Target, an HTH gntR-type domain-containing protein from Actinomycetes: MGRMRAVYVGHVSDTEEPEKPLDPMSARPLYVQLADIVERKIASGELAPDRPIPSENHLADEYGVARLTARRATQELRERGLVVTVRGKGSFVVERPPVQAATEGDEPTEE

Starting antibody Fv, with VH and VL each numbered sequentially: VH: EVQLVESGGGLVQPGRSLRLSCTASGFDIRLYWMDWVRQAPGKGLEWVAEIRWNEGKFHTEYAESVKGRFTISRDDSKSIVYLQMNSLRTEDTALYYCTREDPFGDDSGLPSYMDVWGKGTTVTVSS VL: DIQMTQSPSSVSASVGDRVTITCRASQSINTLLNWYQQKPGKAPKLLIYKASTLASGVPSRFSGSGSGTDFTLTISSLQPEDFASYFCQQGSSNPITFGGGTKVEME

Computed backbone of the complex, before any changes:
């Protein structure tokens, strides 16, 4: 990108990426837009591997969407292979791209 | 209205097979985990199998008593969950319920409960 | 596997009585304990999830409490429609396990 954030003054937002606001008038569903926001945070490292993502309630509150929209966004992230949901603990950024050794649900006999 | 309807139960001899179906309506089954729970006559509840979409693929889990004999699957485009039951035994005799499991609850990712149940379909395995 | 021990197995009670049912987990499940009601010939119905949260449409005479390994379901004033079987279920880990049930029947 030929446009660097450092071109601004030294205190310009600590390289914070402006969060793209959700656009209800877009052809893209709100849940897809929200999933894209979370995916960008995963890609940037703000949401690190094996660390939790915000809850559905937090996402709904933070972005001003219905709980069902946040649920659909989280499901979209699971379908993209970026998030795993662990019973009793929550939803987490996957540690590695999914291959043969997925950690949850692929171990039918735990012991 | 949210509804689960099971079908495919019946009377069969030991060693035979049956396939149960569970038709979901009023909600998107992709957003939930789906389970089978059975209840032998006059007995308590026993979890049988679960299917969920997680980490980019379907994950399945089975109770030890049915592992290797039963297979859970689903067709999201038809909103149907299946339970293929092979090598049936007399102890598999039960009322089989299809259930919707909410893995998210009110708080993201904490409680896991079965908030919707079908009426069940009866499987009787006897000579 | 997490064993769920439910007691009593049955209780005889009259309309208006306070009924308490207990459920014990073989290891800590924090608050990930659910309660179901099953009337004869019917499917189970969710009453309480996360130990103490009432499901939608459940009357306030039902309450749940507990954390860790010990949980209770209380019906503060038994009504005729409350004669049923009650099951606890842990939602903490696989495999999902249920308590053996408590039948609440008319004295």

All structures and binding outcomes here are computed predictions, with no experimental measurements behind them.

## Variant 1

Given VH W53F/S108G, the variant is expected to bind better than the starting design, the first template. The smaller ring of VH Phe53 stays against target Glu79 but leaves Arg78, and VH Gly108 gives up packing against target Ser55. CDR-H3 trades backbone hydrogen bonds to target Asn57 and Lys89 for one between VH Leu110 and target Gly88. Glycine may let the loop settle differently, although neither substitution is isolated. This variant becomes the template.

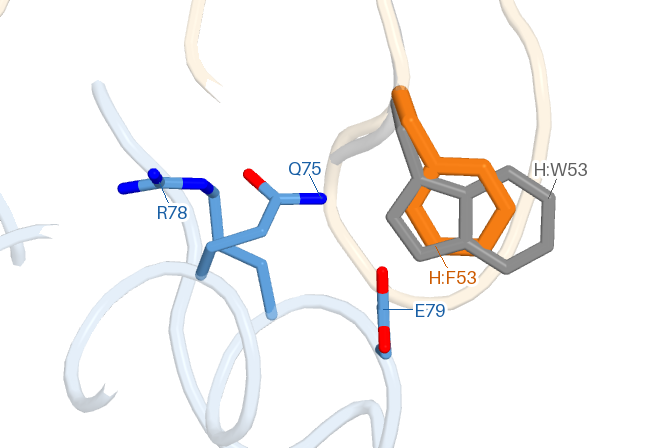
VH W53F is shown with the old side chain gray, the new one orange, and target Gln75, Arg78 and Glu79 blue. These views use one predicted model apiece and draw its polar contacts as dashes; the text goes by what most predictions agree on, which may be fewer bonds.

## Variant 2

VH F53W/E101I/F104H/S112K yields a binder predicted to grip far less firmly than the template. No reliable complex emerges. In the template, VH Glu101 forms a salt bridge with target Arg87, and VH Ser112 hydrogen-bonds to it. Removing the acid while adding a lysine plausibly makes this site inhospitable to arginine.

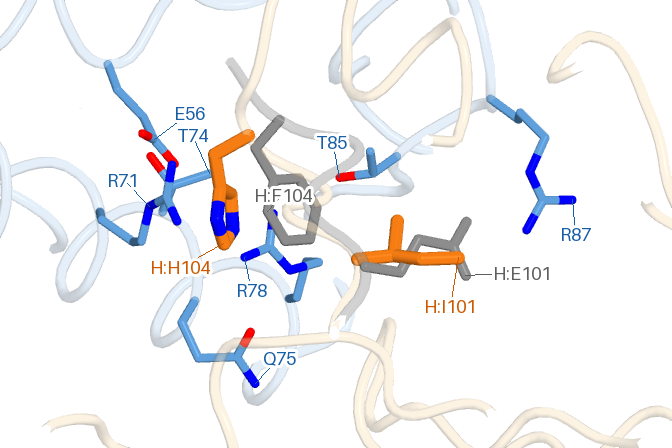
VH F104H/E101I is overlaid on the template pose near target Glu56, Arg71, Arg78, Thr85 and Arg87.

## Variant 3

With VH E50A/G56L/E101Q/D102F, predicted affinity falls sharply, and the binder cannot be placed with confidence. The substitutions remove the acids that pair with target Arg87 (VH Glu50 and Glu101) and Arg71 (VH Asp102). Lost charge pairing is a likely cause, though leucine may also disturb the backbone bond between VH Gly56 and target Arg78.

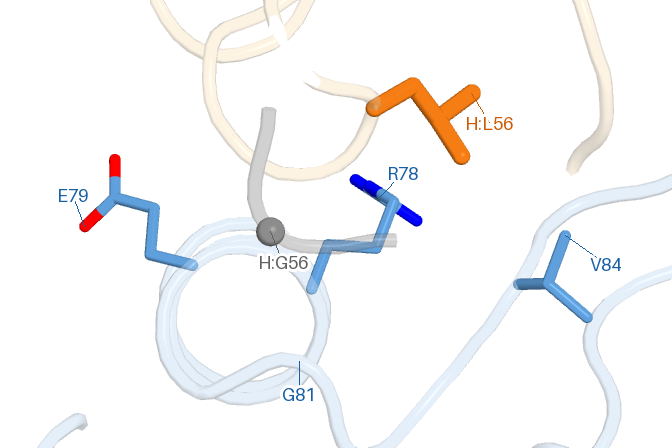
VH G56L is overlaid on the template pose near target Arg78, Glu79, Gly81 and Val84.

## Variant 4

VH Y32N/E101D/G108E with VL N94F produces weaker modelled binding. VH Asp101 preserves the salt bridge to target Arg87, and VH Glu108 only grazes target Asn57. VH Asn32 loses the tyrosine's hydrogen bond and packing with target Arg71, while VL Phe94 loses the hydrogen bond to target Arg87. These losses may account for the decline.

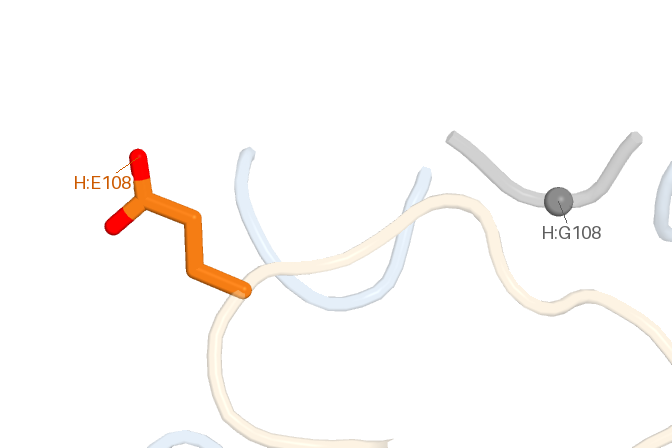
VH G108E is shown with the template overlaid on the new pose and no target residue close enough to draw.

## Variant 5

For VH E55K/F104I/D107P/L110F, the computed change in binding is a decrease. VH Lys55 still rests against target Val84 and Val94, and VH Ile104 exchanges target Arg78 for Glu56. Packing is added from VH Pro107 to target Ser55 and from VH Phe110 to target Lys89 and Gly90. The contacts do not readily explain the result.

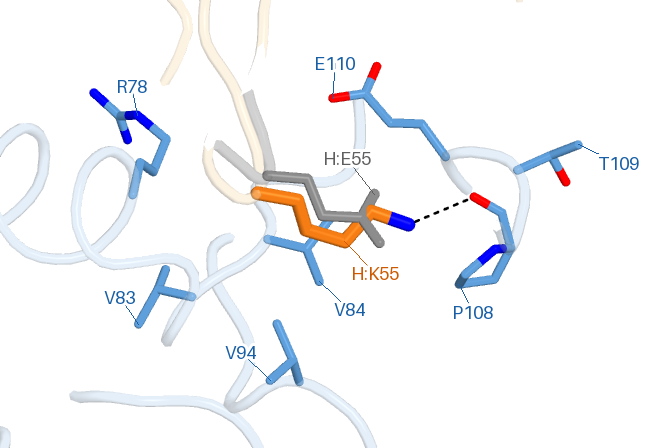
VH E55K is shown with target Arg78, Val83, Val84, Val94 and Glu110.

## Variant 6

Given VH F53W/G108S/L110I and VL G91A, the variant is expected to fall short of the template. VH Trp53 regains target Arg78, VH Ser108 finds no stable partner, and VL Ala91 remains peripheral. VH Ile110 touches target Gly90 but lacks the backbone bond to Gly88, and the bond from VH Gly105 to target Arg67 also disappears. The added packing apparently does not offset looser anchoring of CDR-H3.

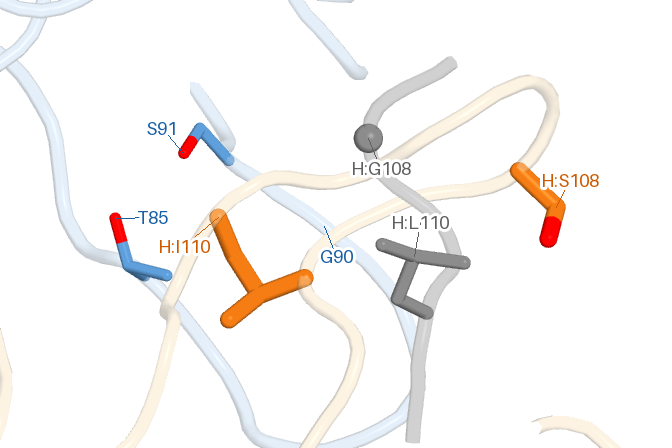
VH L110I/G108S is shown near target Thr85, Gly90 and Ser91, with the template overlaid on the new pose.

## Variant 7

VH R30S/F104R yields a binder predicted to hold the target less firmly. VH Ser30 keeps the backbone hydrogen bond to target Gln75. VH Arg104 brings positive charge close to target Arg67 and Arg71, and neighbouring VH Gly105 loses its bond to target Arg67. Repulsion from this basic helix is a reasonable explanation.

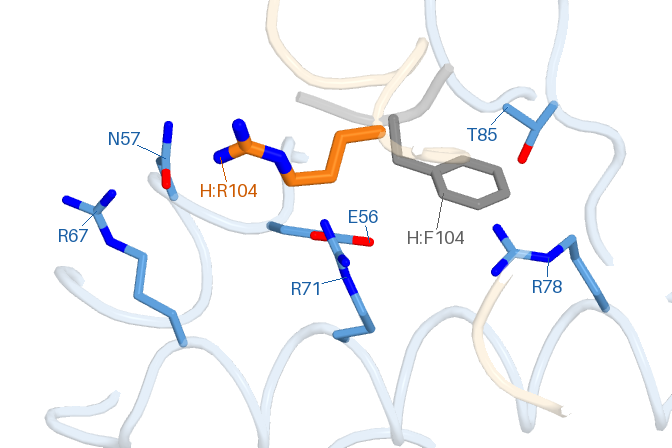
VH F104R is shown with target Glu56, Arg67, Arg71, Arg78 and Thr85.

## Variant 8

With VH Y32K/N54D/D106F/G109F, predicted affinity drops steeply. VH Asp54 adds a hydrogen bond to target Thr85, while the new phenylalanines hardly engage. VH Lys32 replaces the tyrosine's hydrogen bond and packing at target Arg71 with a nearby like charge, and VH Leu31 also loses that arginine. Disruption here may outweigh the added bonding.

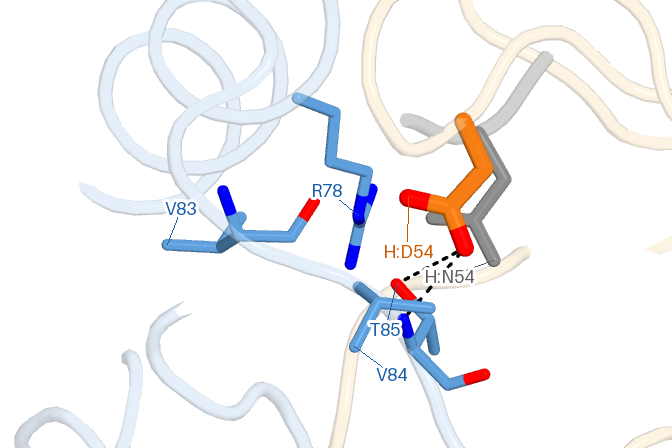
VH N54D is shown with target Arg78, Val83, Val84 and Thr85.

## Variant 9

VH F53Y/D102E/G108Y with VL L32T produces much weaker predicted binding. Without a dependable pose, the cause is uncertain. VH Glu102 keeps the charge that pairs with target Arg71 but lengthens the side chain, VH Tyr108 adds bulk in place of a flexible glycine, and VL Thr32 replaces a leucine lying against target Gly88.

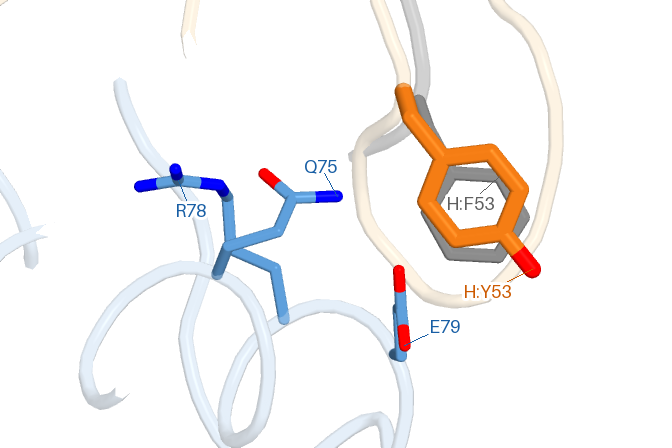
VH F53Y is shown with target Gln75, Arg78 and Glu79.

## Variant 10

For VH L31M/D102G/G105K/S112T, the computed change is a large decrease in binding, again without a trustworthy complex. VH Gly102 cannot form the salt bridge to target Arg71, and VH Lys105 adds positive charge where the template meets target Arg67. Variants 3, 9 and 10 all replace VH Asp102 and all lose a defined pose, suggesting that this aspartate matters, though it never changes alone.

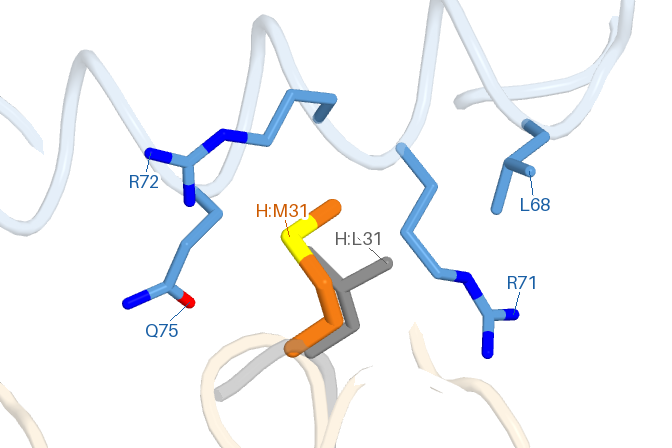
VH L31M is overlaid on the template pose near target Leu68, Arg71, Arg72 and Gln75.

## Variant 11

Given VH R30Y/E50Q/D106H and VL S93E, the variant is expected to fall far below the template. VH Tyr30 adds packing against target Gln75, and the VH His106 backbone bonds to target Asn57. However, neutral VH Gln50 forfeits the salt bridge to target Arg87, which VL Glu93 scarcely reaches. The bond from VH Leu110 to target Gly88 is also lost. An acid seems useful only if placed to meet the arginine.

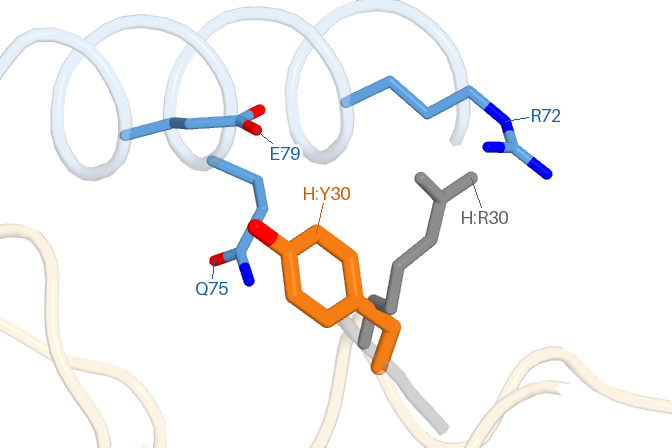
VH R30Y is shown with target Arg72, Gln75 and Glu79.

## Variant 12

VH R30T/L31W/F53Y/G105H yields a binder with a much looser predicted grip. VH Thr30 and Tyr53 retain the earlier contacts, while VH Trp31 loses packing against target Arg71. VH His105 exchanges the bond to target Arg67 for packing and hydrogen bonds around target Glu56 and Ser91. The arginine losses may contribute, but the contacts poorly explain so large a drop.

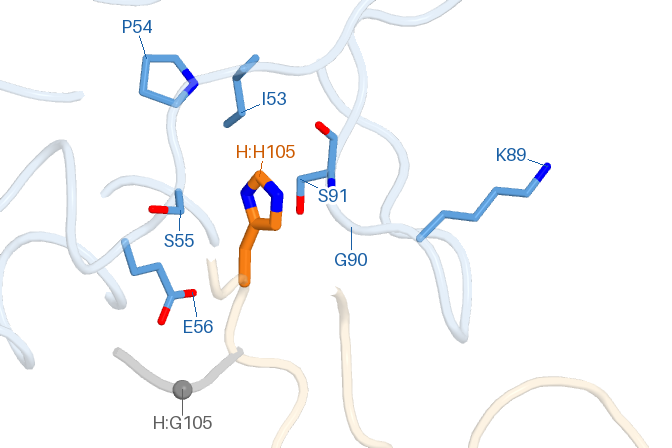
VH G105H is shown near target Ser55, Glu56, Gly90 and Ser91, with the template overlaid on the new pose.

## Variant 13

With VH E55A and VL G91R, modelled affinity decreases greatly. VH Ala55 gives up target Val94, keeps Val84 and gains a backbone bond to Val83. VL Arg91 presses a positive side chain against target Arg87, where glycine made little contact. VH Ser112 loses that arginine, and VH Leu110 loses its bond to target Gly88, consistent with repulsion and crowding.

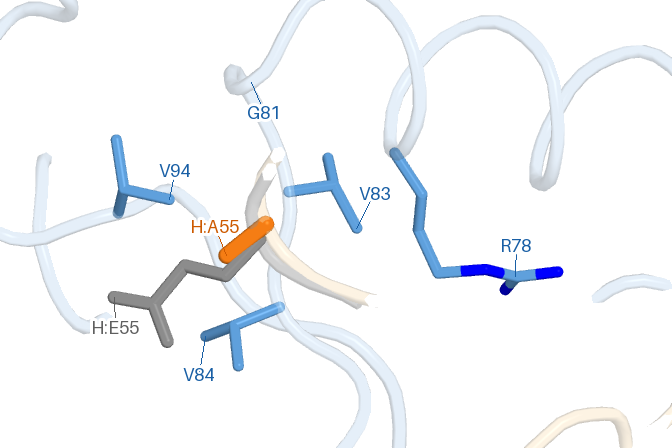
VH E55A is shown near target Val83, Val84 and Val94, with the template overlaid on the new pose.

## Variant 14

VH E55A/G105D/S112T with VL L32Y produces tighter predicted binding and becomes the template. VH Ala55 again bonds to the backbone of target Val83, and VH Asp105 trades the bond to target Arg67 for packing against Ser55 and Glu56. VH Thr112 preserves a hydroxyl and the hydrogen bond to target Arg87. VL Tyr32 keeps the packing against target Gly88, now joined by VH Leu110.

A closer fit along this strand and loop may explain the gain, but no substitution earns individual credit. The tolerance of VH E55A here points to VL G91R as the likelier liability in variant 13.

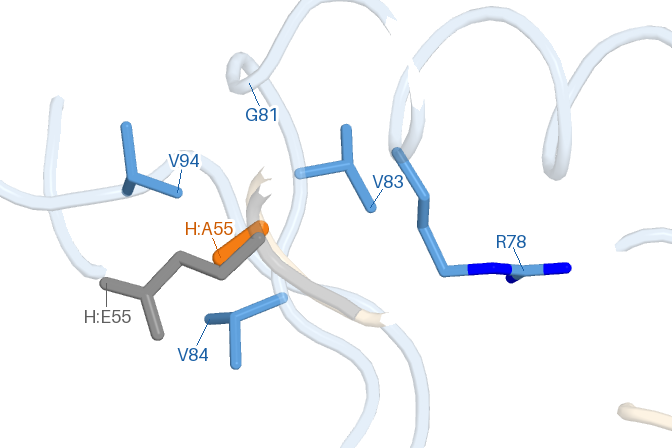
VH E55A is shown with target Arg78, Gly81, Val83, Val84 and Val94.

## Variant 15

For VH D28R/R30K with VL Y32N/S93Y, the computed change is a large loss of binding. VH Lys30 maintains the template's salt bridge to target Glu79, and VL Tyr93 stays marginal. VH Arg28 replaces an acid with a like charge near target Arg72, while VL Asn32 and VH Leu110 lose packing against target Gly88. Both repulsion and poorer coverage of the loop may contribute.

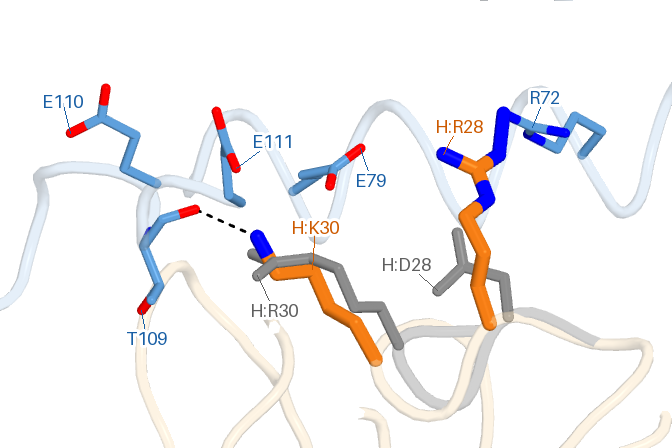
VH R30K/D28R is shown near target Arg72, Glu79 and Glu110, with the template overlaid on the new pose.

## Variant 16

Given VH E101D/F104N/G109S and VL G91A, the variant is expected to surpass the template, and it replaces it. VH Asp101 retains the salt bridge to target Arg87, VH Asn104 gives up packing against target Arg67, and VH Ser109 and VL Ala91 only brush the target. The benefit may be indirect: VH Trp33 regains target Thr85, VH His59 meets target Glu110, and the VH Asp106 backbone bonds to target Ser55.

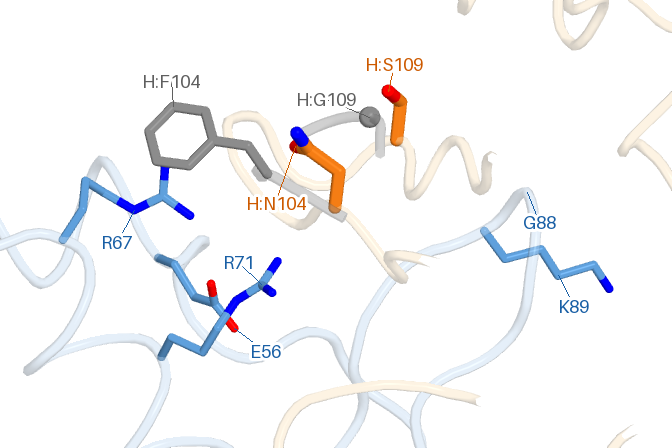
VH G109S/F104N is shown with target Glu56, Arg67, Arg71, Gly88 and Lys89.

## Variant 17

VH D105S with VL A91V yields a binder predicted to grip far less firmly. Despite a like charge near target Glu56, VH Asp105 in the template lies against target Ser55 and Glu56 and bonds to the latter's backbone. Serine loses these contacts, and new ones from VH Asn104 apparently do not compensate. VL Val91 hardly contacts the target, but an effect of its branched side chain cannot be excluded.

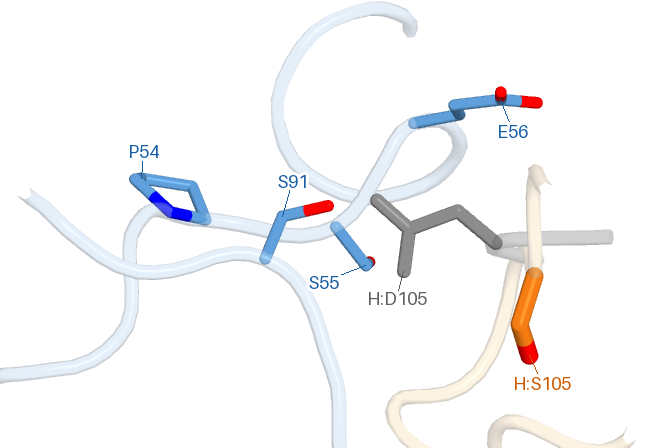
VH D105S is shown with target Pro54, Ser55, Glu56 and Ser91.

## Final design and target preferences

Variant 16 is the best overall and is predicted to bind far better than the start. It carries VH W53F/E55A/E101D/F104N/G105D/S108G/G109S/S112T and VL L32Y/G91A.

Final sequence: VH: EVQLVESGGGLVQPGRSLRLSCTASGFDIRLYWMDWVRQAPGKGLEWVAEIRFNAGKFHTEYAESVKGRFTISRDDSKSIVYLQMNSLRTEDTALYYCTRDDPNDDDGSLPTYMDVWGKGTTVTVSS VL: DIQMTQSPSSVSASVGDRVTITCRASQSINTYLNWYQQKPGKAPKLLIYKASTLASGVPSRFSGSGSGTDFTLTISSLQPEDFASYFCQQASSNPITFGGGTKVEME

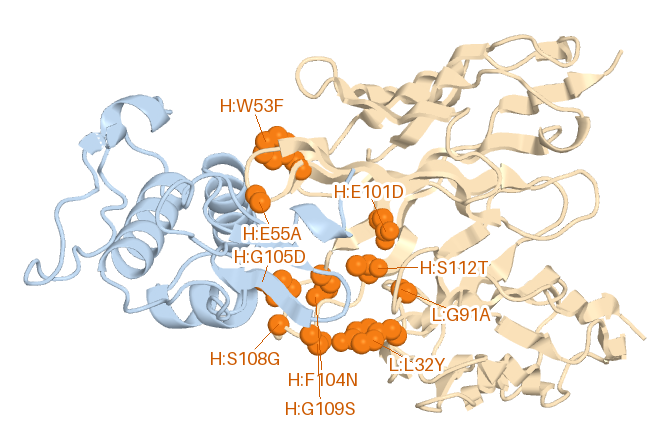
The final complex shows the target in pale blue, the binder in pale orange, and side chains that differ from the start as orange spheres.

The predictions favor well-placed acids facing the target's arginines, although grouped substitutions make each preference an inference. Target Arg87 is best served by VH Glu50, an acid at VH 101, a small hydroxyl side chain at VH 112 and VL Asn94, with packing from VH Trp33 and VL Ile96. Target Arg71 pairs with VH Asp102 and rests against VH Leu31, while target Arg67 pairs with VH Asp106 in the final model.

Around these charges, the predictions favor close backbone contact. Compact VH Asn54, Ala55 and Gly56 bond to target Thr85, Val83 and Arg78, respectively, beside the aromatic VH Phe53. VH Asp105 meets target Ser55 and Glu56, VH Gly108 may keep the loop flexible, and the larger VH Leu110 and VL Tyr32 engage target Gly88.

The predictions disfavor new positive charge near the target's arginines, notably at VH 28, 32 and 104 and VL 91. They also disfavor neutralizing VH 50, 101 or 102, and adding bulk at the expense of established polar contacts.